The starting design was an antibody Fv that sat against helices, a strand and a loop of the bacterial plasmid maintenance system killer protein.

Target: MIKDFKDKGLSELFETGKTSKIDQKMHQRIKVRLDRLEQAASPSDMRLPGFNFHPLSGFNPTRYTVHVNGPWCITFEFLNGDAYNVDFEQYH

Starting design: VH: QVQLVQSGAEVKKPGASVKVSCKASGYTIEYYDINWVRQATGQGLEWMGWMGRGGDETGYAQKFQGRVTMTRNTSISTAYMELSSLRSEDTAVYYCARLEEDEGGGGEDYFKVWGQGTTVTVSS VL: QSVLTQPPSVSAAPGQKVTISCSGSSSKLRDLNIYWYQQLPGTAPKLLIYSNSKRLSGIPDRFSGSKSGTSATLGITGLQTGDEADYYCGTFDLISNEPKVFGGGTKLTVL

A model of the two together, with the target as the first chain:
Amino acid sequence: MIKDFKDKGLSELFETGKTSKIDQKMHQRIKVRLDRLEQAASPSDMRLPGFNFHPLSGFNPTRYTVHVNGPWCITFEFLNGDAYNVDFEQYH
Amino acid sequence: QVQLVQSGAEVKKPGASVKVSCKASGYTIEYYDINWVRQATGQGLEWMGWMGRGGDETGYAQKFQGRVTMTRNTSISTAYMELSSLRSEDTAVYYCARLEEDEGGGGEDYFKVWGQGTTVTVSS
Amino acid sequence: QSVLTQPPSVSAAPGQKVTISCSGSSSKLRDLNIYWYQQLPGTAPKLLIYSNSKRLSGIPDRFSGSKSGTSATLGITGLQTGDEADYYCGTFDLISNEPKVFGGGTKLTVL
């Protein structure tokens, strides 16, 4: 289960289905990824076509990323079936 | 132009293996996932699995777990699907398809670029 | 489990209009994009419609797509004999371990 969000646009989109903080063209891809993350039992459940799932180097605890659109990714920590600090970040 | 060109038709006996190649041109294969879909004569499309763009991720439909391996060789821009322990019901046309990235990213559910198909016939 | 249901066949005369439905049983499909493919005999599938209603470049405007709730529709107007094909809807299904799902296909006959 997703326990908290760092990004307000993501939390609005997940909880209400809409937000003005994120470009609408990305909403479908974000909803799909957040719905999968909500159901995930382990980080590896995010290994799906087009997600480009992988761990990010340099984080403790480990952070993971999935691709959304262009430079945009959803990042998160995962522990005991729960996702934490779910964020929406640009890849540099 | 972007193309996927597959290897030629194959005739196999039950219990054998087949390895179908899918050569990409007009783009860099490390930037797109490749999926495999098959179609038995007079039947619908059946998704088999995918090879991730990063080169270290694969996922297979439950029906094919333990019998299918998807690989690639980036130096020759070629993806492969190998199906083992062949049966007559594996007789089908096998397609590779590139998972598209439309405006601003991957994760789309559609295939724009398809290989021409490879007919595999499994006969006793 | 999310299953995309299509009628097995449809038919209409040249110049007429036909619609092909695609419906799913899961409420999650309300939020999923539907894609439409045309498969002419002996050829690979060809993408017609993506993101429920957007035509791929080069597809005539007599092909249209729409979606309402868990149901999607491909519309074809001004039918031509060259439109005889199998038509598939597809989506990204996250409920199962098979993330790519196709409908069973619809055979269009132009009489």

All structures and binding effects here were predicted computationally, not measured in experiments. Numbering is sequential along each chain; binder residues are labelled heavy or light, and the others belong to the target.

Heavy Trp50 and Leu99, with light Phe92 and Pro99, gathered around target Pro49. Heavy Glu57 formed a salt bridge with target Arg47, as heavy Asp102 and Glu108 did with Arg29. Light Asn33 and Leu94 rested on target Gln28 and Val32, respectively.

## Trial 1: Heavy 53 and 105, light 94

Consider heavy p.Arg53Asn and p.Gly105Gln with light p.Leu94Tyr: together they badly hurt predicted binding. Heavy Arg53 had leaned on target Asn52, the heavy Gly105 backbone had hydrogen-bonded to Arg29, and light Leu94 had met Val32 and Arg36. The variant could not be placed reliably, and no single substitution could be blamed.

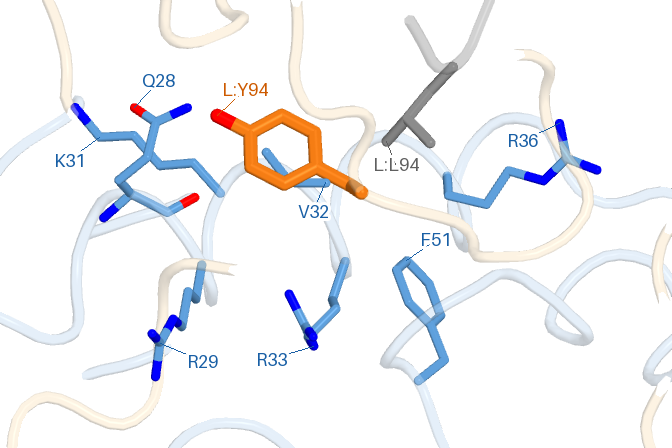
Light p.Leu94Tyr overlaid on the earlier pose near target Val32, Arg36 and Phe51, with the old side chain gray, the new orange and the target blue. Dashes in these pictures mark polar contacts in a single prediction; a bond that most other predictions lack is treated as absent in the text.

## Trial 2: Light 28

Swapped into the incumbent, still the starting design, light p.Lys28Glu severely impaired modelled binding. The lysine had no lasting target contact and the variant had no dependable pose, so contacts did not explain the loss. Repulsion from nearby target Asp35 was one possibility.

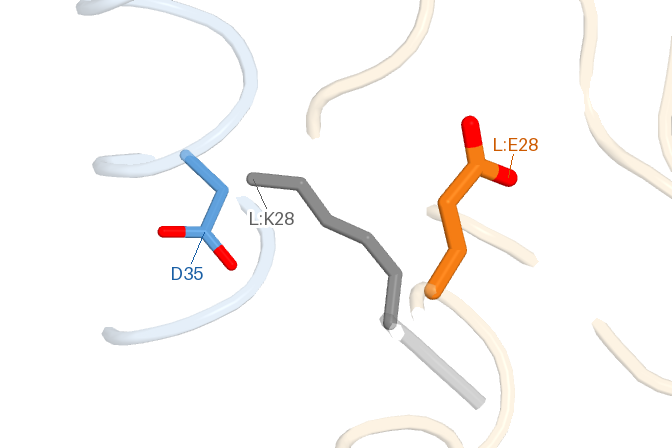
Light p.Lys28Glu overlaid on the earlier pose, with target Asp35.

## Trial 3: Heavy 103 and 104, light 92

Heavy p.Glu103Tyr and p.Gly104Asp with light p.Phe92Leu were roughly binding-neutral in the prediction and were not kept. The leucine gave up the phenylalanine's packing against target Leu48, Pro49 and Phe51, while both heavy positions stayed peripheral. Heavy Asp109 replaced heavy Glu108 in pairing with target Arg29. The aromatic contact was perhaps dispensable, or its loss was offset.

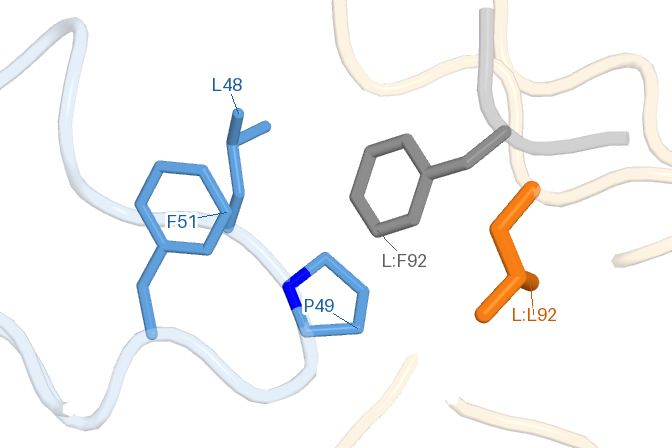
Light p.Phe92Leu beside target Leu48, Pro49 and Phe51.

## Trial 4: Heavy 57

Given heavy p.Glu57Asn, predicted binding rose, and the variant became the incumbent. The salt bridge to target Arg47 gave way to a hydrogen bond, with packing preserved, and the asparagine also bonded to the Phe53 backbone. An amide can donate as well as accept hydrogen bonds, which may have suited this site. Target Arg29 meanwhile left heavy Glu108 for heavy Asp109 and the heavy Gly107 backbone.

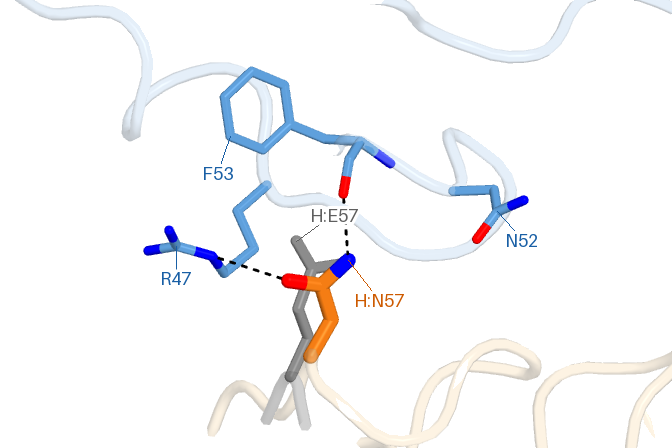
Heavy p.Glu57Asn with target Arg47, Asn52 and Phe53.

## Trial 5: Heavy 103, 106 and 107

Take heavy p.Glu103Asp, p.Gly106Ile and p.Gly107Val: they greatly helped computed binding and were carried forward. Where glycine had offered target Arg29 a backbone hydrogen bond, heavy Val107 nestled against Lys25, Arg29 and Asn69. Heavy Glu101 gained a salt bridge and a backbone hydrogen bond to Arg29, while heavy Asp103 and Ile106 made no stable contact. Valine plausibly suited the nonpolar stems of lysine and arginine, although the trial did not separate the substitutions.

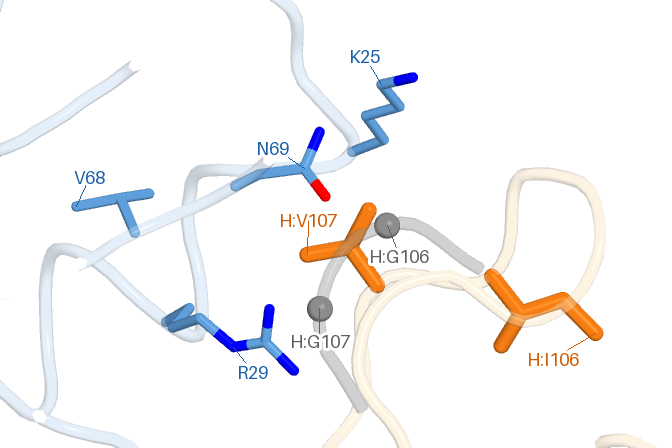
Heavy p.Gly107Val and p.Gly106Ile near target Lys25, Arg29, Val68 and Asn69.

## Trial 6: Heavy 105, light 33 and 94

Introduced into the incumbent, heavy p.Gly105Lys with light p.Asn33Tyr and p.Leu94Tyr impaired predicted binding. Heavy Lys105 only grazed target Lys25, as glycine had, and light Tyr33 stayed on Gln28. Light Tyr94 kept the leucine's contacts with Val32, Arg36 and Phe51 but lost Leu48. The heavy Glu108 backbone also released Arg29. Lysine may have been unwelcome near this basic patch, but it was not tested alone.

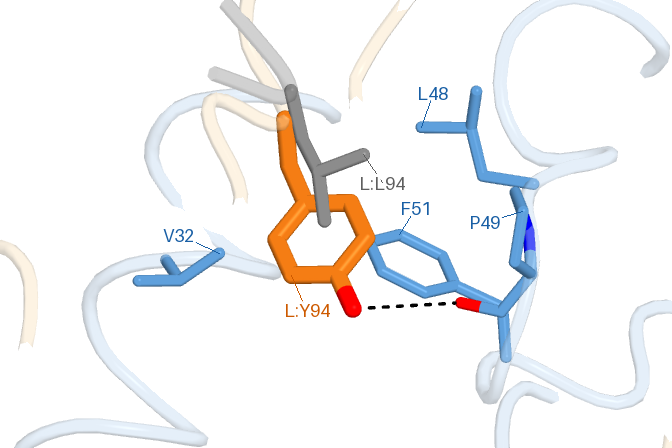
Light p.Leu94Tyr among target Val32, Leu48, Pro49 and Phe51.

## Trial 7: Light 33, 94 and 95

Light p.Asn33Tyr, p.Leu94Tyr and p.Ile95Ser were a gain for modelled binding and entered the incumbent. This time light Tyr94 retained target Leu48, extended onto Pro49 and hydrogen-bonded to that proline's backbone. Light Ser95 bonded through its own backbone to Arg36, which isoleucine had merely brushed, and light Tyr33 lay on Gln28. Both tyrosines had appeared in the previous trial, so the difference pointed to adding light Ser95, keeping heavy Gly105, or both.

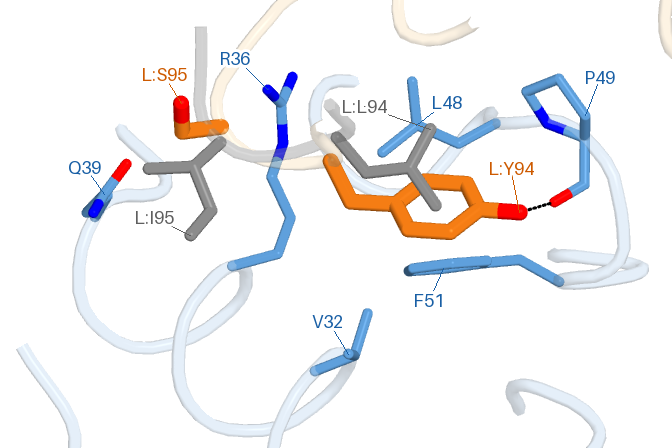
Light p.Leu94Tyr and p.Ile95Ser with target Val32, Arg36, Leu48, Pro49 and Phe51.

## Trial 8: Light 95

With light p.Ser95Tyr, computed binding dropped. The tyrosine leaned on target Gln39 but lost the backbone hydrogen bond to Arg36, and neighbouring light Tyr94 came off Leu48. Since isoleucine had also lacked that bond, a small side chain probably let the backbone approach more easily.

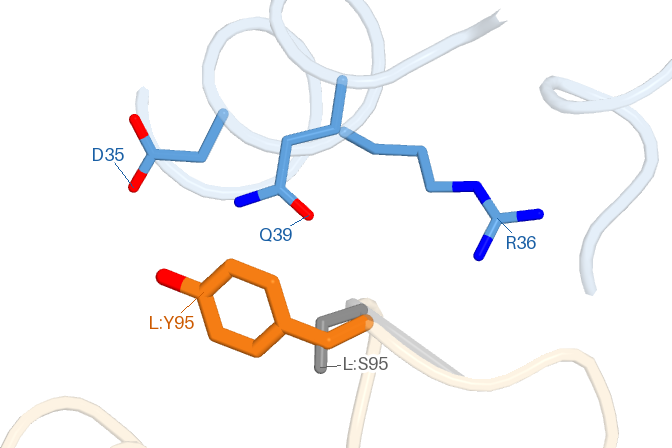
Light p.Ser95Tyr beside target Asp35, Arg36 and Gln39.

## Trial 9: Heavy 99

Consider heavy p.Leu99Asn, which sharply hurt predicted binding. Leucine had pressed against target Pro49, whereas asparagine found no steady partner. The binder shifted, and heavy Glu101 lost its hold on target His67. A polar amide was probably a poor match for the nonpolar proline ring.

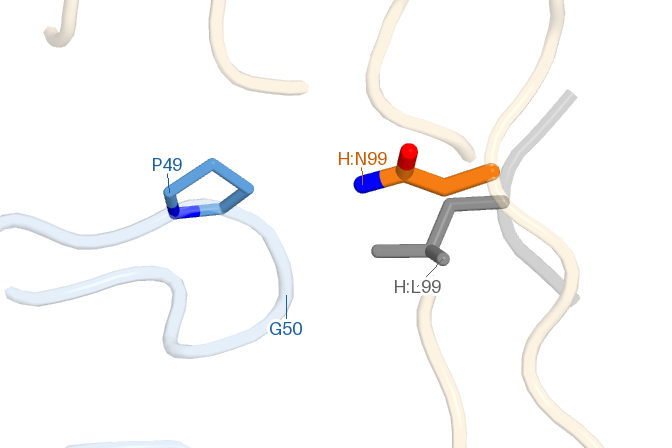
Heavy p.Leu99Asn near target Pro49 and Gly50.

## Trial 10: Heavy 33 and 107, light 33

Placed in the incumbent, heavy p.Asp33Glu and p.Val107Leu with light p.Tyr33Asn greatly impaired modelled binding. Heavy Glu33 kept the hydrogen bond to the target Gly50 backbone and added packing on Pro49, which heavy Leu99 lost. Heavy Leu107 additionally reached Met26, while light Asn33 let go of Gln28. The longer heavy side chains may have crowded the fit, though individual effects remained unresolved.

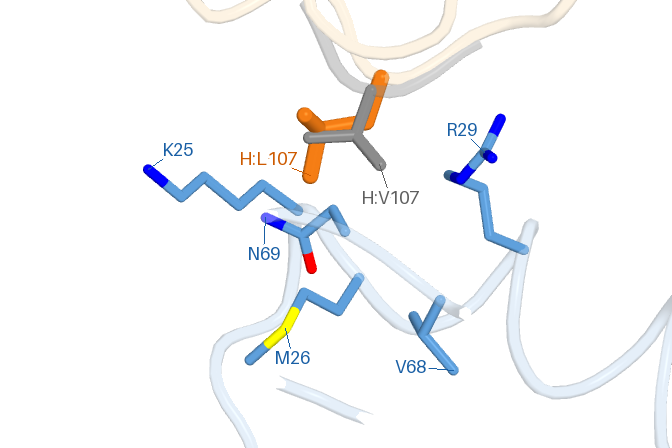
Heavy p.Val107Leu with target Lys25, Met26, Arg29 and Asn69.

## Trial 11: Heavy 102

Heavy p.Asp102Gln was a loss for predicted binding. Aspartate had hydrogen-bonded to target Asn69, but glutamine made no persistent contact, and the backbones of heavy Glu101 and Glu108 disengaged from Arg29. The short acidic side chain apparently helped organize the loop.

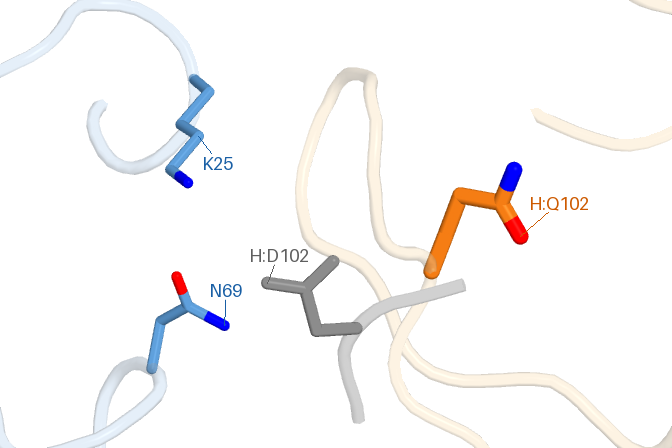
Heavy p.Asp102Gln near target Lys25 and Asn69.

## Trial 12: Heavy 107

Given heavy p.Val107Ala, computed binding fell. Alanine still touched target Arg29 and Asn69, but a hydrogen bond between backbones replaced the packing against Lys25. This isolated substitution suggested that valine's extra nonpolar bulk was useful.

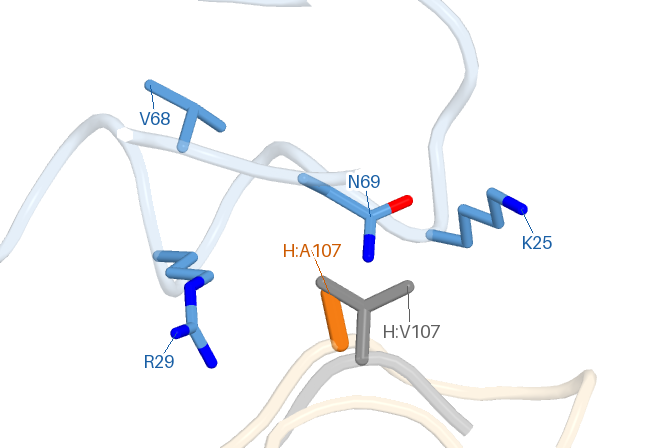
Heavy p.Val107Ala with target Lys25, Arg29, Val68 and Asn69.

## Trial 13: Heavy 57 and 103, light 100

Take heavy p.Asn57Gly and p.Asp103Ser with light p.Lys100Gly: they severely hurt predicted binding. No trustworthy pose emerged. Of the replaced residues, only heavy Asn57 had steadily engaged the target, at Arg47 and Phe53. Losing its amide was a plausible cause, although the other substitutions could have altered loop shape.

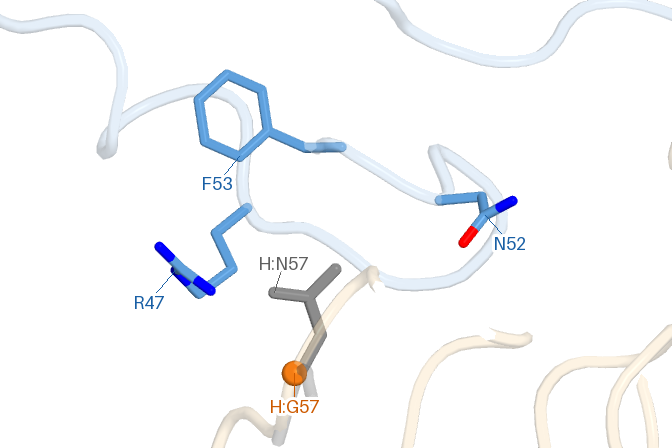
Heavy p.Asn57Gly overlaid on the earlier pose, with target Arg47, Asn52 and Phe53.

## Trial 14: Heavy 109

Swapped into the incumbent, heavy p.Asp109Asn strongly impaired modelled binding. The salt bridge with target Arg29 disappeared, and the asparagine hydrogen-bonded to the Pro49 backbone instead. Heavy Arg53 and Glu101 also stopped packing against His67. Because aspartate and asparagine are similar in size, charge was probably what mattered.

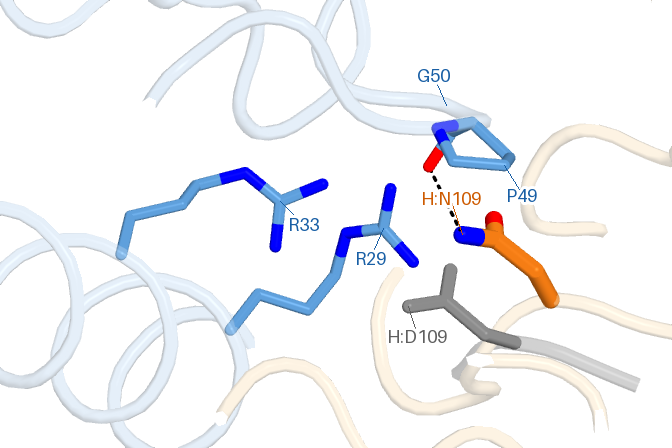
Heavy p.Asp109Asn among target Arg29, Arg33, Pro49 and Gly50.

## Trial 15: Heavy 31

Heavy p.Tyr31Asp was essentially neutral for predicted binding, and the incumbent stayed. Neither residue held a target contact, which probably explained why such different chemistry was tolerated.

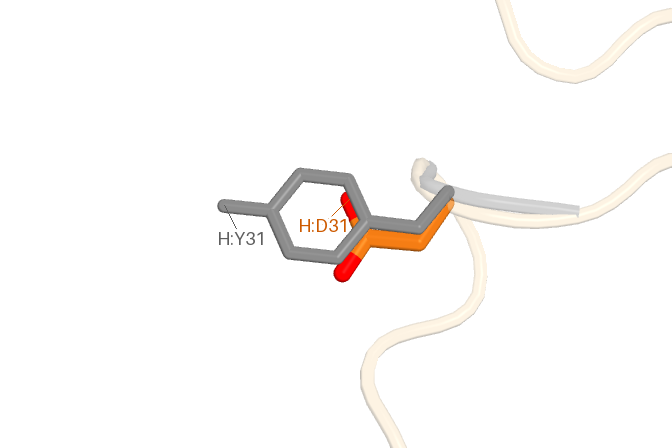
Heavy p.Tyr31Asp, with no target residue close enough to draw.

## What the predictions favored

The best design came from trial 7, with predicted binding far better than the start and a confidently modelled interface. It carried heavy p.Glu57Asn, p.Glu103Asp, p.Gly106Ile and p.Gly107Val, plus light p.Asn33Tyr, p.Leu94Tyr and p.Ile95Ser.

Final design: VH: QVQLVQSGAEVKKPGASVKVSCKASGYTIEYYDINWVRQATGQGLEWMGWMGRGGDNTGYAQKFQGRVTMTRNTSISTAYMELSSLRSEDTAVYYCARLEEDDGGIVEDYFKVWGQGTTVTVSS VL: QSVLTQPPSVSAAPGQKVTISCSGSSSKLRDLYIYWYQQLPGTAPKLLIYSNSKRLSGIPDRFSGSKSGTSATLGITGLQTGDEADYYCGTFDYSSNEPKVFGGGTKLTVL

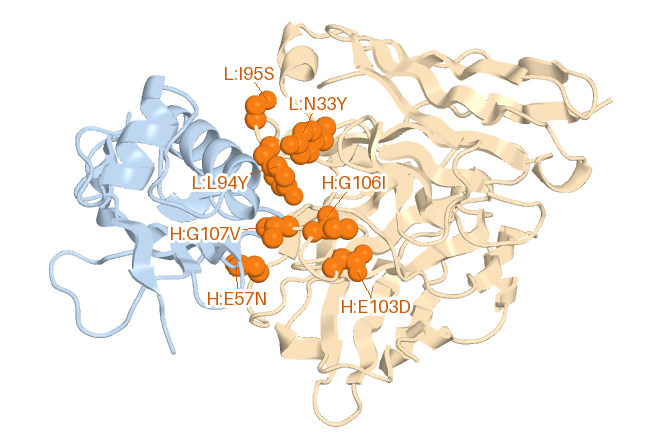
The whole final complex, with the target pale blue, the binder pale orange and side chains that differ from the start as orange spheres.

The predictions favored nonpolar cover for target Leu48 and Pro49, supplied collectively by heavy Trp50 and Leu99 and light Tyr94 and Pro99. Around target Arg29, His67 and Asn69, they favored acidic side chains at heavy 101, 102 and 109, beside a compact, branched valine at heavy 107.

Hydrogen bonds completed the preferred fit. Heavy Asp33 and Arg53 held the target Gly50 backbone, an amide at heavy 57 linked Arg47 and Phe53, and a small residue at light 95 presented its backbone to Arg36.

The predictions disfavored a polar amide at heavy 99, neutral amides at heavy 102 or 109, shrinking heavy 107, a bulky ring at light 95 and charge reversal at light 28. Replacing heavy Gly105 also warranted caution, although that evidence came only from combined substitutions.